# Reviewing nanobody edits against an SLBB domain-containing protein

This site on an SLBB domain-containing protein from Pseudomonadota poses a mixed chemical problem. Exposed leucines and aromatic rings lie among charged side chains and loop backbone, so a binder must cover nonpolar surface without stranding the polar groups beside it.

Target sequence: LGELRTMQVFVMGDAYKPGAYTVSALTTISQAIYYSGGFSESGALRDIQLKRGGQVIRKLDMYDLLLKGDASTDARLLPDDVVLIGSVRDTVSLDGEINRPAIYEVKPGETYKQVVQMAGG

Starting nanobody: EVQLVESGGGLVQPGGSLRLSCAASDYAFPRMLVGWYRQAPGKGREFVAAISSSGDEDYADSVKGRFTISRDNSKNTVYLQMNSLRAEDTAVYYCAAYDLRGTIKRYWGQGTQVTVSS

Computed backbone of the complex, before any changes:
């Protein structure tokens, strides 16, 4: 009986709940954003950066994902990846006024499809 | 709960114009991603156009150059200006809004009928 491997990733910037998350090894950028509670008021849907080793390796466009179902810019995460959500005001504030970082566990079986359907109310 | 009310649909001849409105009850509407979708009889709902809170616009290829989306946040309203209408534009048009704060939520309006017929 195999066990799902987990990893730690970070969701930062203009996320609703920025912090460290313990997630499955199959977790994607969009799923990590969902687990963080989504975007803060100023969060940029089209300026989401995946950083690995301090370098931006990919940008995700949630606009296309949410409106058209186009997941071509989404990607699986690796341990210690940082998902950085940008700000629509050209300025990102990371001064710690947002919720304290915490480790969040993600339920097995939640999928991208479930996230989109939940957003429909 | 956010309520969306579409208006501006109707019967129009080919080549004509209509302006659809999507008005919202929630003061948070200006920060929401808003899209227009349409559903013709017997078909699935398809994307038409969208506008982000920052004003970024996107359009389906079939409507580019003919349709323009805009928003007036002071009136909590998003518009779809539809020009050069064709028979294939006939559909029920739905407004959708995405509240991205916290858990991502999507709200639909009830739809407004657009009929393009000679």
């Amino acid at each position: 009986l195999g066990e799902l491997r987990t990893m730690q990733v970070f969701v930062m910037g203009d996320a609703y709940k920025p912090g460290a998350y313990t997630v499955s090894a199959l977790t994607t950028i969009s799923q990590a954003i969902y687990y963080s509670g989504g975007f803060s008021e100023s969060g940029a849907l089209r300026d989401i950066q995946l950083k690995r080793g301090g370098q931006v390796i990919r940008k995700l466009d949630m606009y296309d994902l949410l409106l058209k179902g186009d997941a071509s810019t989404d990607a699986r995460l690796l341990p210690d990846d940082v998902v950085l959500i940008g700000s629509v005001r050209d300025t990102v504030s990371l001064d710690g006024e947002i919720n304290r970082p915490a480790i969040y566990e993600v339920k097995p079986g939640e999928t991208y499809k479930q996230v989109v359907q939940m957003a429909g109310g | 709960e956010v309520q969306l009310v579409e208006s501006g649909g109707g019967l129009v001849q080919p080549g004509g114009s209509l302006r659809l409105s999507c008005a919202a009850s929630d003061y948070a509407f200006p920060r929401m991603l808003v899209g227009w979708y349409r559903q013709a009889p017997g078909k699935g709902r398809e994307f038409v156009a969208a506008i982000s809170s920052s004003g970024d616009e996107d359009y389906a290829d079939s409507v580019k150059g003919r349709f323009t989306i805009s928003r007036d946040n002071s009136k909590n309203t998003v518009y779809l200006q539809m020009n050069s209408l064709r028979a294939e534009d006939t559909a029920v048009y739905y407004c959708a809004a995405y509240d991205l704060r916290g858990t991502i939520k999507r709200y639909w309006g009830q739809g407004t009928q657009v009929t393009v017929s000679s």

All structures here are computed, and each effect on binding is a model's judgment of the interface, not a measurement. Numbering is sequential along each chain, not by an antibody scheme, and every edit is in the binder.

At the start, the binder's CDR1, CDR2 and framework cover the target's helical Y63, L67 and K68, while CDR3 hydrogen-bonds to the loop backbone at target G37 and F39.

## L to F at position 33, R to L at position 101

This design ranks lower than the start. Originally, L33 in CDR1 rests against target Y63 and L67, and R101 in CDR3 against target Y16. A phenyl ring may crowd the helical patch, but the model cannot place the variant reliably, so the cause is open.

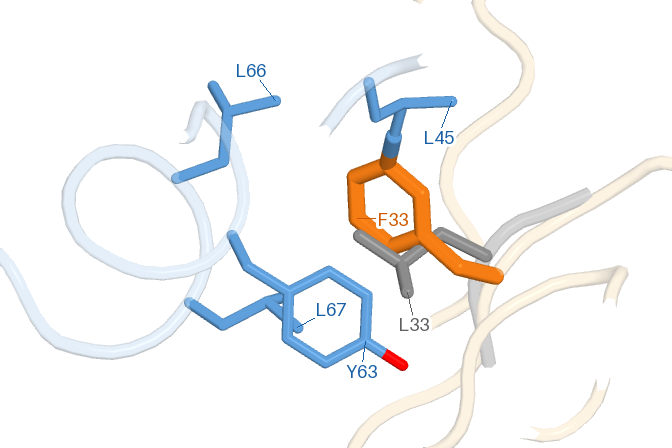
L to F at position 33 near target Y63 and L67, with the old side chain gray, the new one orange and target residues blue. Throughout, dashed lines are the polar contacts of just the one model drawn; the text goes by what most predictions agree on, which may be fewer bonds.

## I to N at position 51, D to N at position 58, G to S at position 102

These edits are predicted to diminish binding. In the start, binder I51 only grazes target Y63, D58 forms a salt bridge with target K68, and G102 bonds to the backbone of target G37. The new arrangement is uncertain. Neutralizing position 58 may cost more in attraction to K68 than it saves in repulsion from nearby target D64.

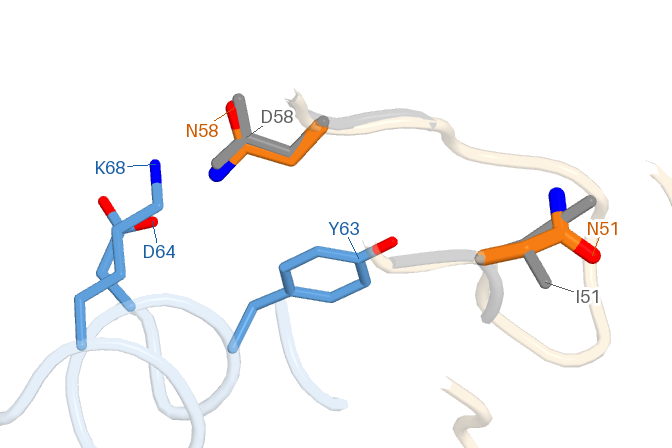
D to N at position 58 and I to N at position 51, overlaid on the earlier pose near target Y63, D64 and K68.

## Y to L at position 98, R to S at position 101

The result is a poorer predicted binder than the start, with no dependable pose. Y98 in CDR3 covers target L66 and L67 and hydrogen-bonds to the L66 backbone. Leucine may fit that surface badly, or serine may be too small to replace arginine against target Y16.

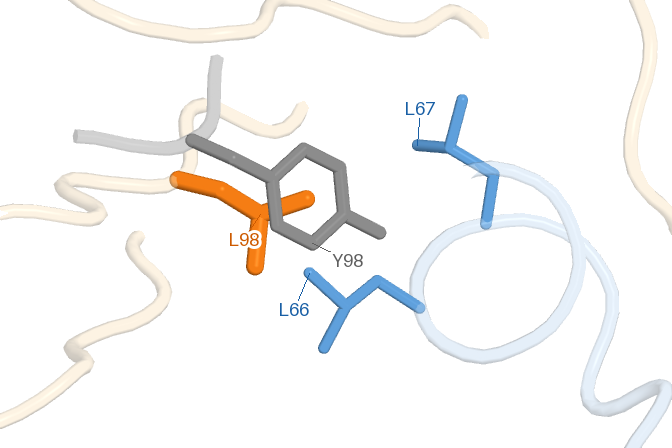
Y to L at position 98 beside target L66 and L67.

## D to G at position 58, Y to W at position 98, K to E at position 105

This combination is expected to reduce affinity, leaving the start as the best design so far. Glycine cannot keep the salt bridge to target K68, and tryptophan adds bulk beside target L66 and L67, while binder K105 only brushes target M118 to begin with. Without a reliable pose, lost charge pairing and crowding remain guesses.

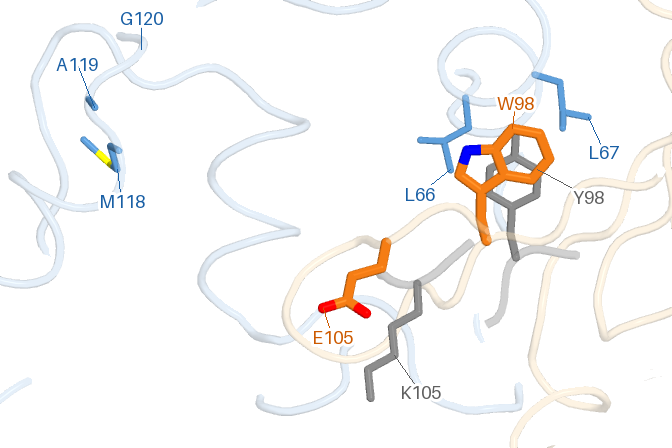
Y to W at position 98 and K to E at position 105, with target L66, L67 and M118.

## S to H at position 54, E to F at position 57, D to E at position 58, T to S at position 103

This design ranks far higher and becomes the best design so far. In CDR2, H54 keeps the contact with target V88 and adds a hydrogen bond to the backbone of target E41. E58 now forms salt bridges with target R46 as well as K68. Binder F57 and S103 merely skim the target.

Nearby, binder D56 gains a salt bridge to R46 and a hydrogen bond to target Y63, while binder S52 loses its hold on that tyrosine. The longer acid at 58 plausibly helps engage the target's basic side chains, though no edit is tested alone.

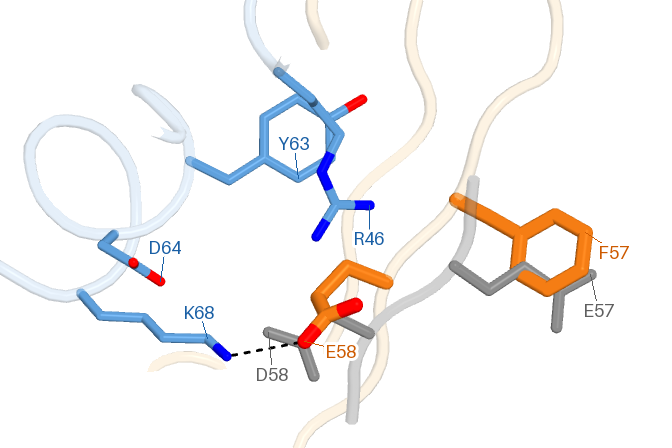
D to E at position 58 and E to F at position 57, with target R46, Y63 and K68.

## L to V at position 100, R to I at position 101

The pair is predicted to boost binding, and both edits carry forward. Binder V100 retains the backbone bond to target F39 and the packing against target F39 and L45, but gives up target L66. I101 adds target S40 to arginine's contacts with Y16 and E41, and binder S103 gains a backbone bond to target G37. Both new residues are beta-branched, which may favor an extended CDR3 backbone suited to pairing with this loop.

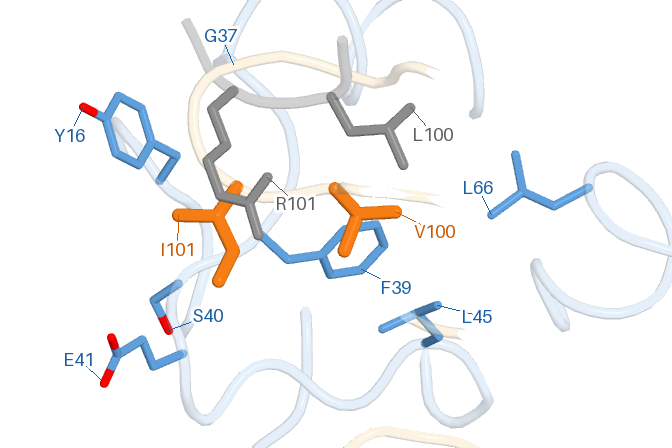
R to I at position 101 and L to V at position 100, with target Y16, F39, S40 and L45.

## S to G at position 52, F to L at position 57, I to D at position 101, G to Y at position 102

Predicted binding falls sharply against the best design so far. Positions 52 and 57 remain marginal contacts, but D101 loses isoleucine's packing against target Y16, S40 and E41. Y102 leans on Y16 instead, the pose shifts, and binder positions 102 and 103 lose their backbone bonds to target G37. Added charge and bulk probably disturb the close fit of CDR3.

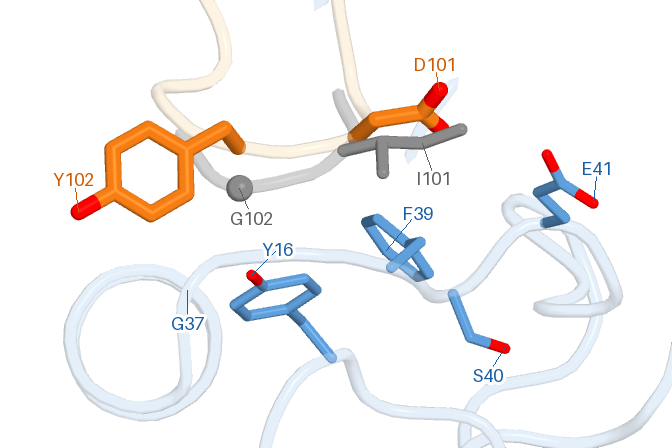
I to D at position 101 and G to Y at position 102, with target Y16, G37 and E41.

## S to D at position 52, G to L at position 55, Y to I at position 98

These edits are expected to enhance affinity, making this the best design so far. Where serine hardly reaches target Y63, D52 packs against it and forms a hydrogen bond, a natural role for a carboxylate beside tyrosine. Binder L55 makes no lasting contact.

I98 still touches target L66 but surrenders tyrosine's hydrogen bond and its contact with target L67. Meanwhile, binder L33 extends onto target L45 and L66, and the bond from binder D56 to Y63 now involves backbone. The smaller residue at 98 may let its neighbors settle closer, but its share cannot be separated.

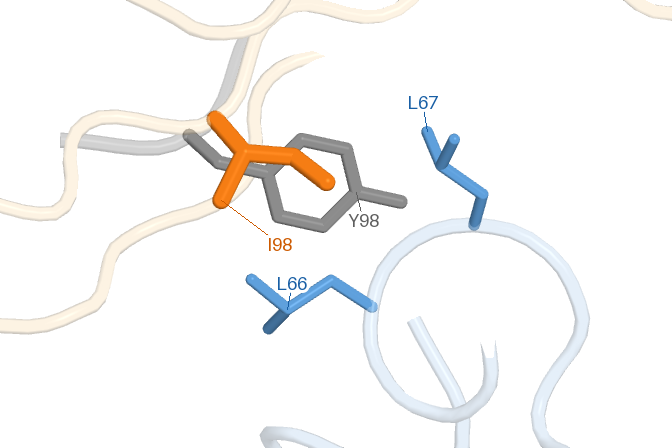
Y to I at position 98 beside target L66 and L67.

## F to T at position 57, V to L at position 100

Compared with the best design so far, this is a poorer predicted binder. T57 loses the backbone hydrogen bond that F57 makes to target R46 in that design. L100 regains target L66, yet binder I104 comes away from target G38. Leucine's extra reach apparently does not offset these losses.

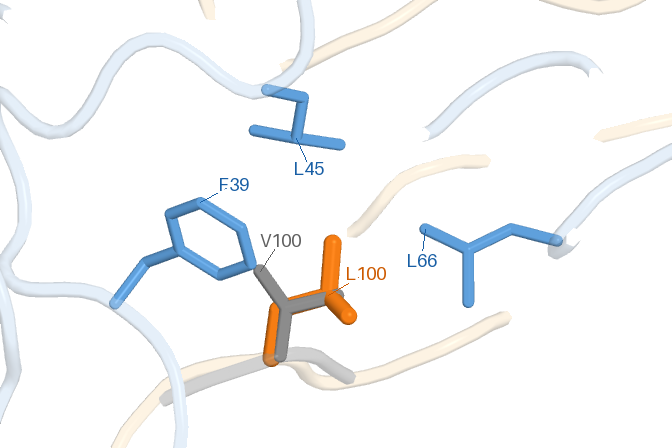
V to L at position 100, with target F39, L45 and L66.

## D to N at position 52, D to Y at position 56, I to M at position 101

This design ranks far lower. It removes the CDR2 carboxylates that engage target Y63 and R46, and puts a flexible, unbranched chain at the position facing target Y16. No trustworthy pose emerges, but losing the salt bridge from binder D56 is a plausible contributor.

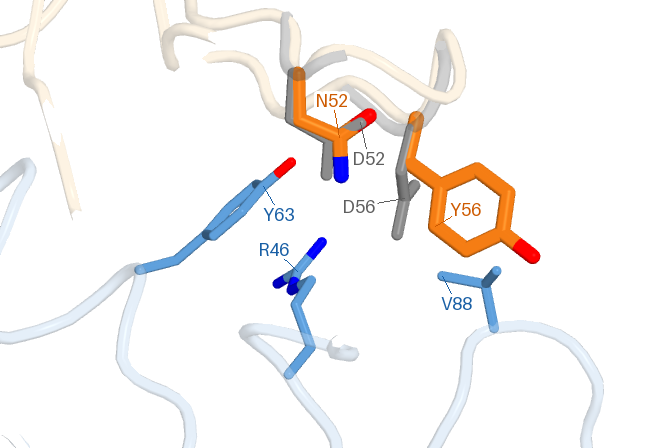
D to Y at position 56 and D to N at position 52, overlaid on the earlier pose near target R46 and Y63.

## D to F at position 52, D to Q at position 56, I to L at position 101, S to D at position 103

A large reduction in affinity is expected. Phenylalanine cannot reproduce the hydrogen bond from binder D52 to target Y63, nor glutamine the salt bridge to target R46. In CDR3, the edits reshape the side chain facing target Y16 and add charge beside target G37. The model leaves the new contacts unresolved.

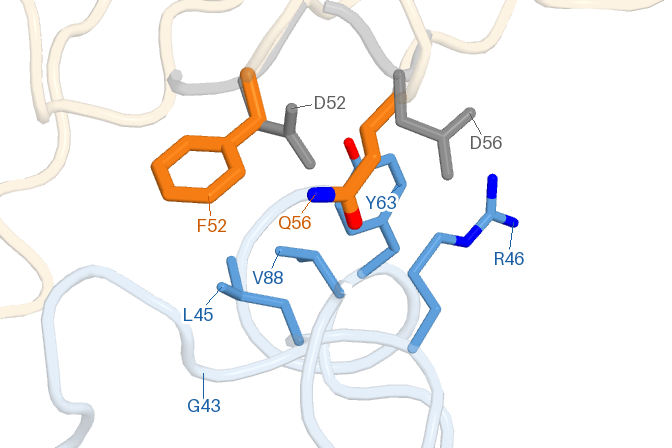
D to Q at position 56 and D to F at position 52, overlaid on the earlier pose near target R46, Y63 and V88.

## L to T at position 33, F to W at position 57

Together these are predicted to diminish binding. W57 preserves the backbone bond to target R46. T33, however, only grazes target L45 and L67, whereas leucine nestles among target L45, Y63, L66 and L67. The shorter, more polar residue probably underfills this hydrophobic patch.

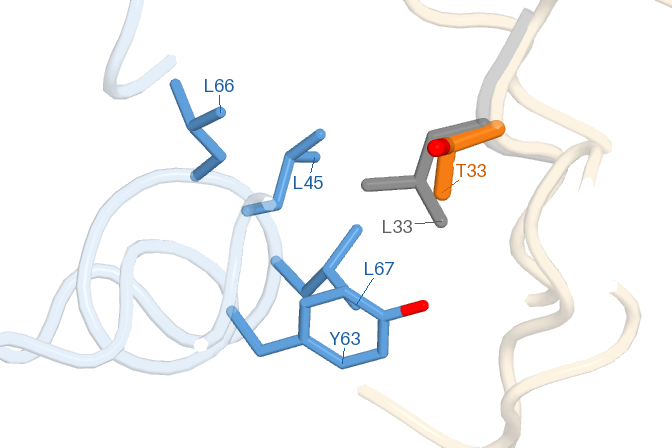
L to T at position 33, with target L45, Y63, L66 and L67.

## A to L at position 50, S to W at position 103, R to F at position 106

The outcome is a much poorer predicted binder. In the best design so far, A50 sits against target L67, while S103 and R106 bond to the backbone of target G37 and L66, respectively. Larger residues may not fit at 50 or 103, and phenylalanine's side chain cannot donate a hydrogen bond, though the pose is too uncertain to confirm either idea.

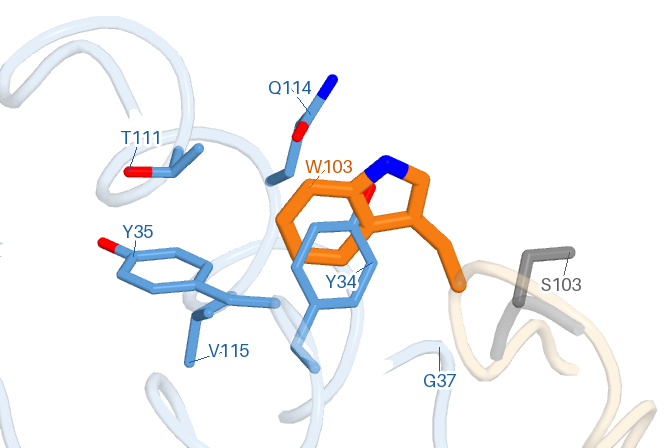
S to W at position 103, overlaid on the earlier pose near target Y34, Y35 and G37.

## D to V at position 56, I to L at position 104, R to W at position 106

These edits are predicted to diminish binding greatly. V56 packs against target Y63 and Y104, binder L104 against target Y34, G37 and G38, and W106 against target L66. Gone are the salt bridge from position 56 to target R46, arginine's hydrogen bond to L66, and binder S103's backbone bond to G37. The added nonpolar contact seems a poor exchange for those polar links.

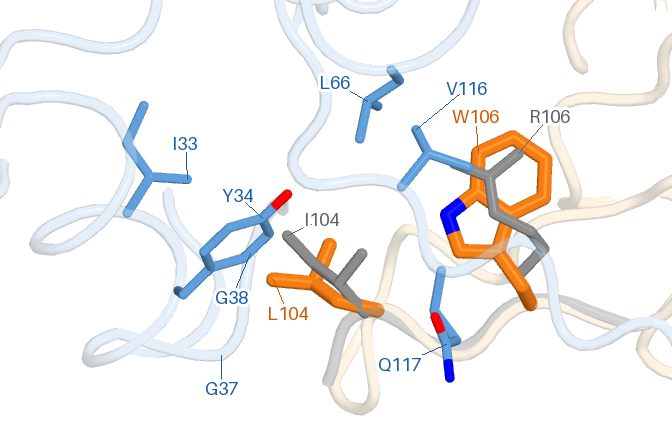
I to L at position 104 and R to W at position 106 near target Y34, G38 and L66, with the old binder overlaid on the new pose.

## L to M at position 33, I to L at position 101, I to R at position 104, R to G at position 106

This set ranks far below the best design so far and cannot be placed with confidence. It alters the side chains covering the helical patch and target Y16, puts charge where binder I104 meets target Y34 and G38, and deletes the arginine bonded to target L66. The contacts do not single out a cause.

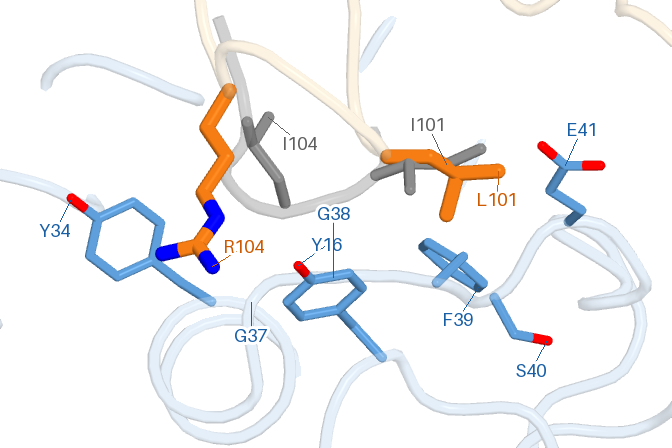
I to R at position 104 and I to L at position 101, overlaid on the earlier pose near target Y16, Y34 and G38.

## D to I at position 52, D to E at position 56, I to L at position 101

Affinity is expected to drop steeply, so these edits are not kept. Isoleucine lacks aspartate's hydrogen-bonding group for target Y63, and leucine moves the branch point facing target Y16. Glutamate retains a charge that could pair with target R46, so an acid at 56 appears insufficient by itself. The new geometry is undetermined.

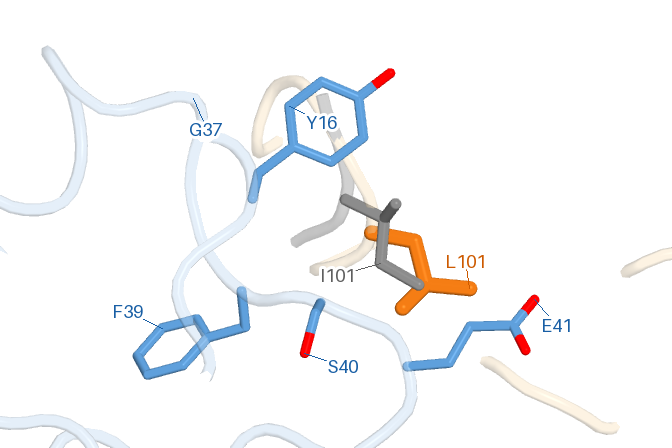
I to L at position 101, with target Y16, S40 and E41.

## The edits carried forward

The best design overall is a far better predicted binder than the start, with a confidently modelled interface. Its edited residues are D52, H54, L55, F57 and E58 in CDR2, and I98, V100, I101 and S103 in CDR3.

Final sequence: EVQLVESGGGLVQPGGSLRLSCAASDYAFPRMLVGWYRQAPGKGREFVAAIDSHLDFEYADSVKGRFTISRDNSKNTVYLQMNSLRAEDTAVYYCAAIDVIGSIKRYWGQGTQVTVSS

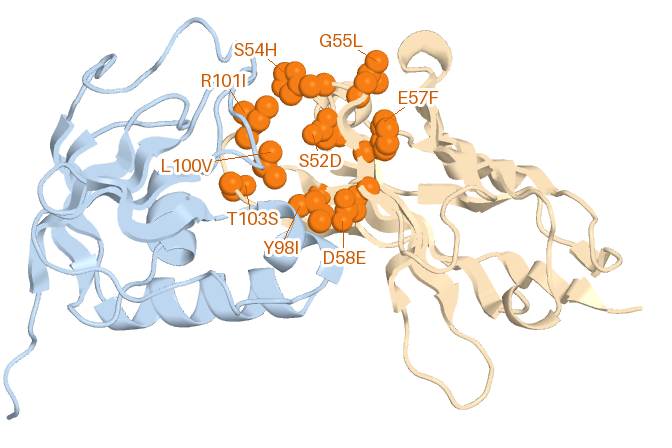
The final complex, with the target pale blue, the binder pale orange and side chains that differ from the start as orange spheres.

Because the edits come in groups, preferences at single positions are inferences. The predictions favor compact nonpolar residues (binder L33, A50 and I98) over the patch formed by target L45, Y63, L66 and L67, supported by framework Y37 and F47. Around it, they favor acids: binder D52 for target Y63, D56 for target R46, and E58 for target R46 and K68. Binder H54 and R106 add hydrogen bonds to target backbone.

Along the target loop from G37 to E41, the predictions favor beta-branched V100 and I101 in the binder, followed by small G102 and S103 and nonpolar I104. They argue against removing the acids at 52, 56 and 58, replacing leucine at 33, adding bulk at 102 or 103, and trading polar links for more hydrophobic surface.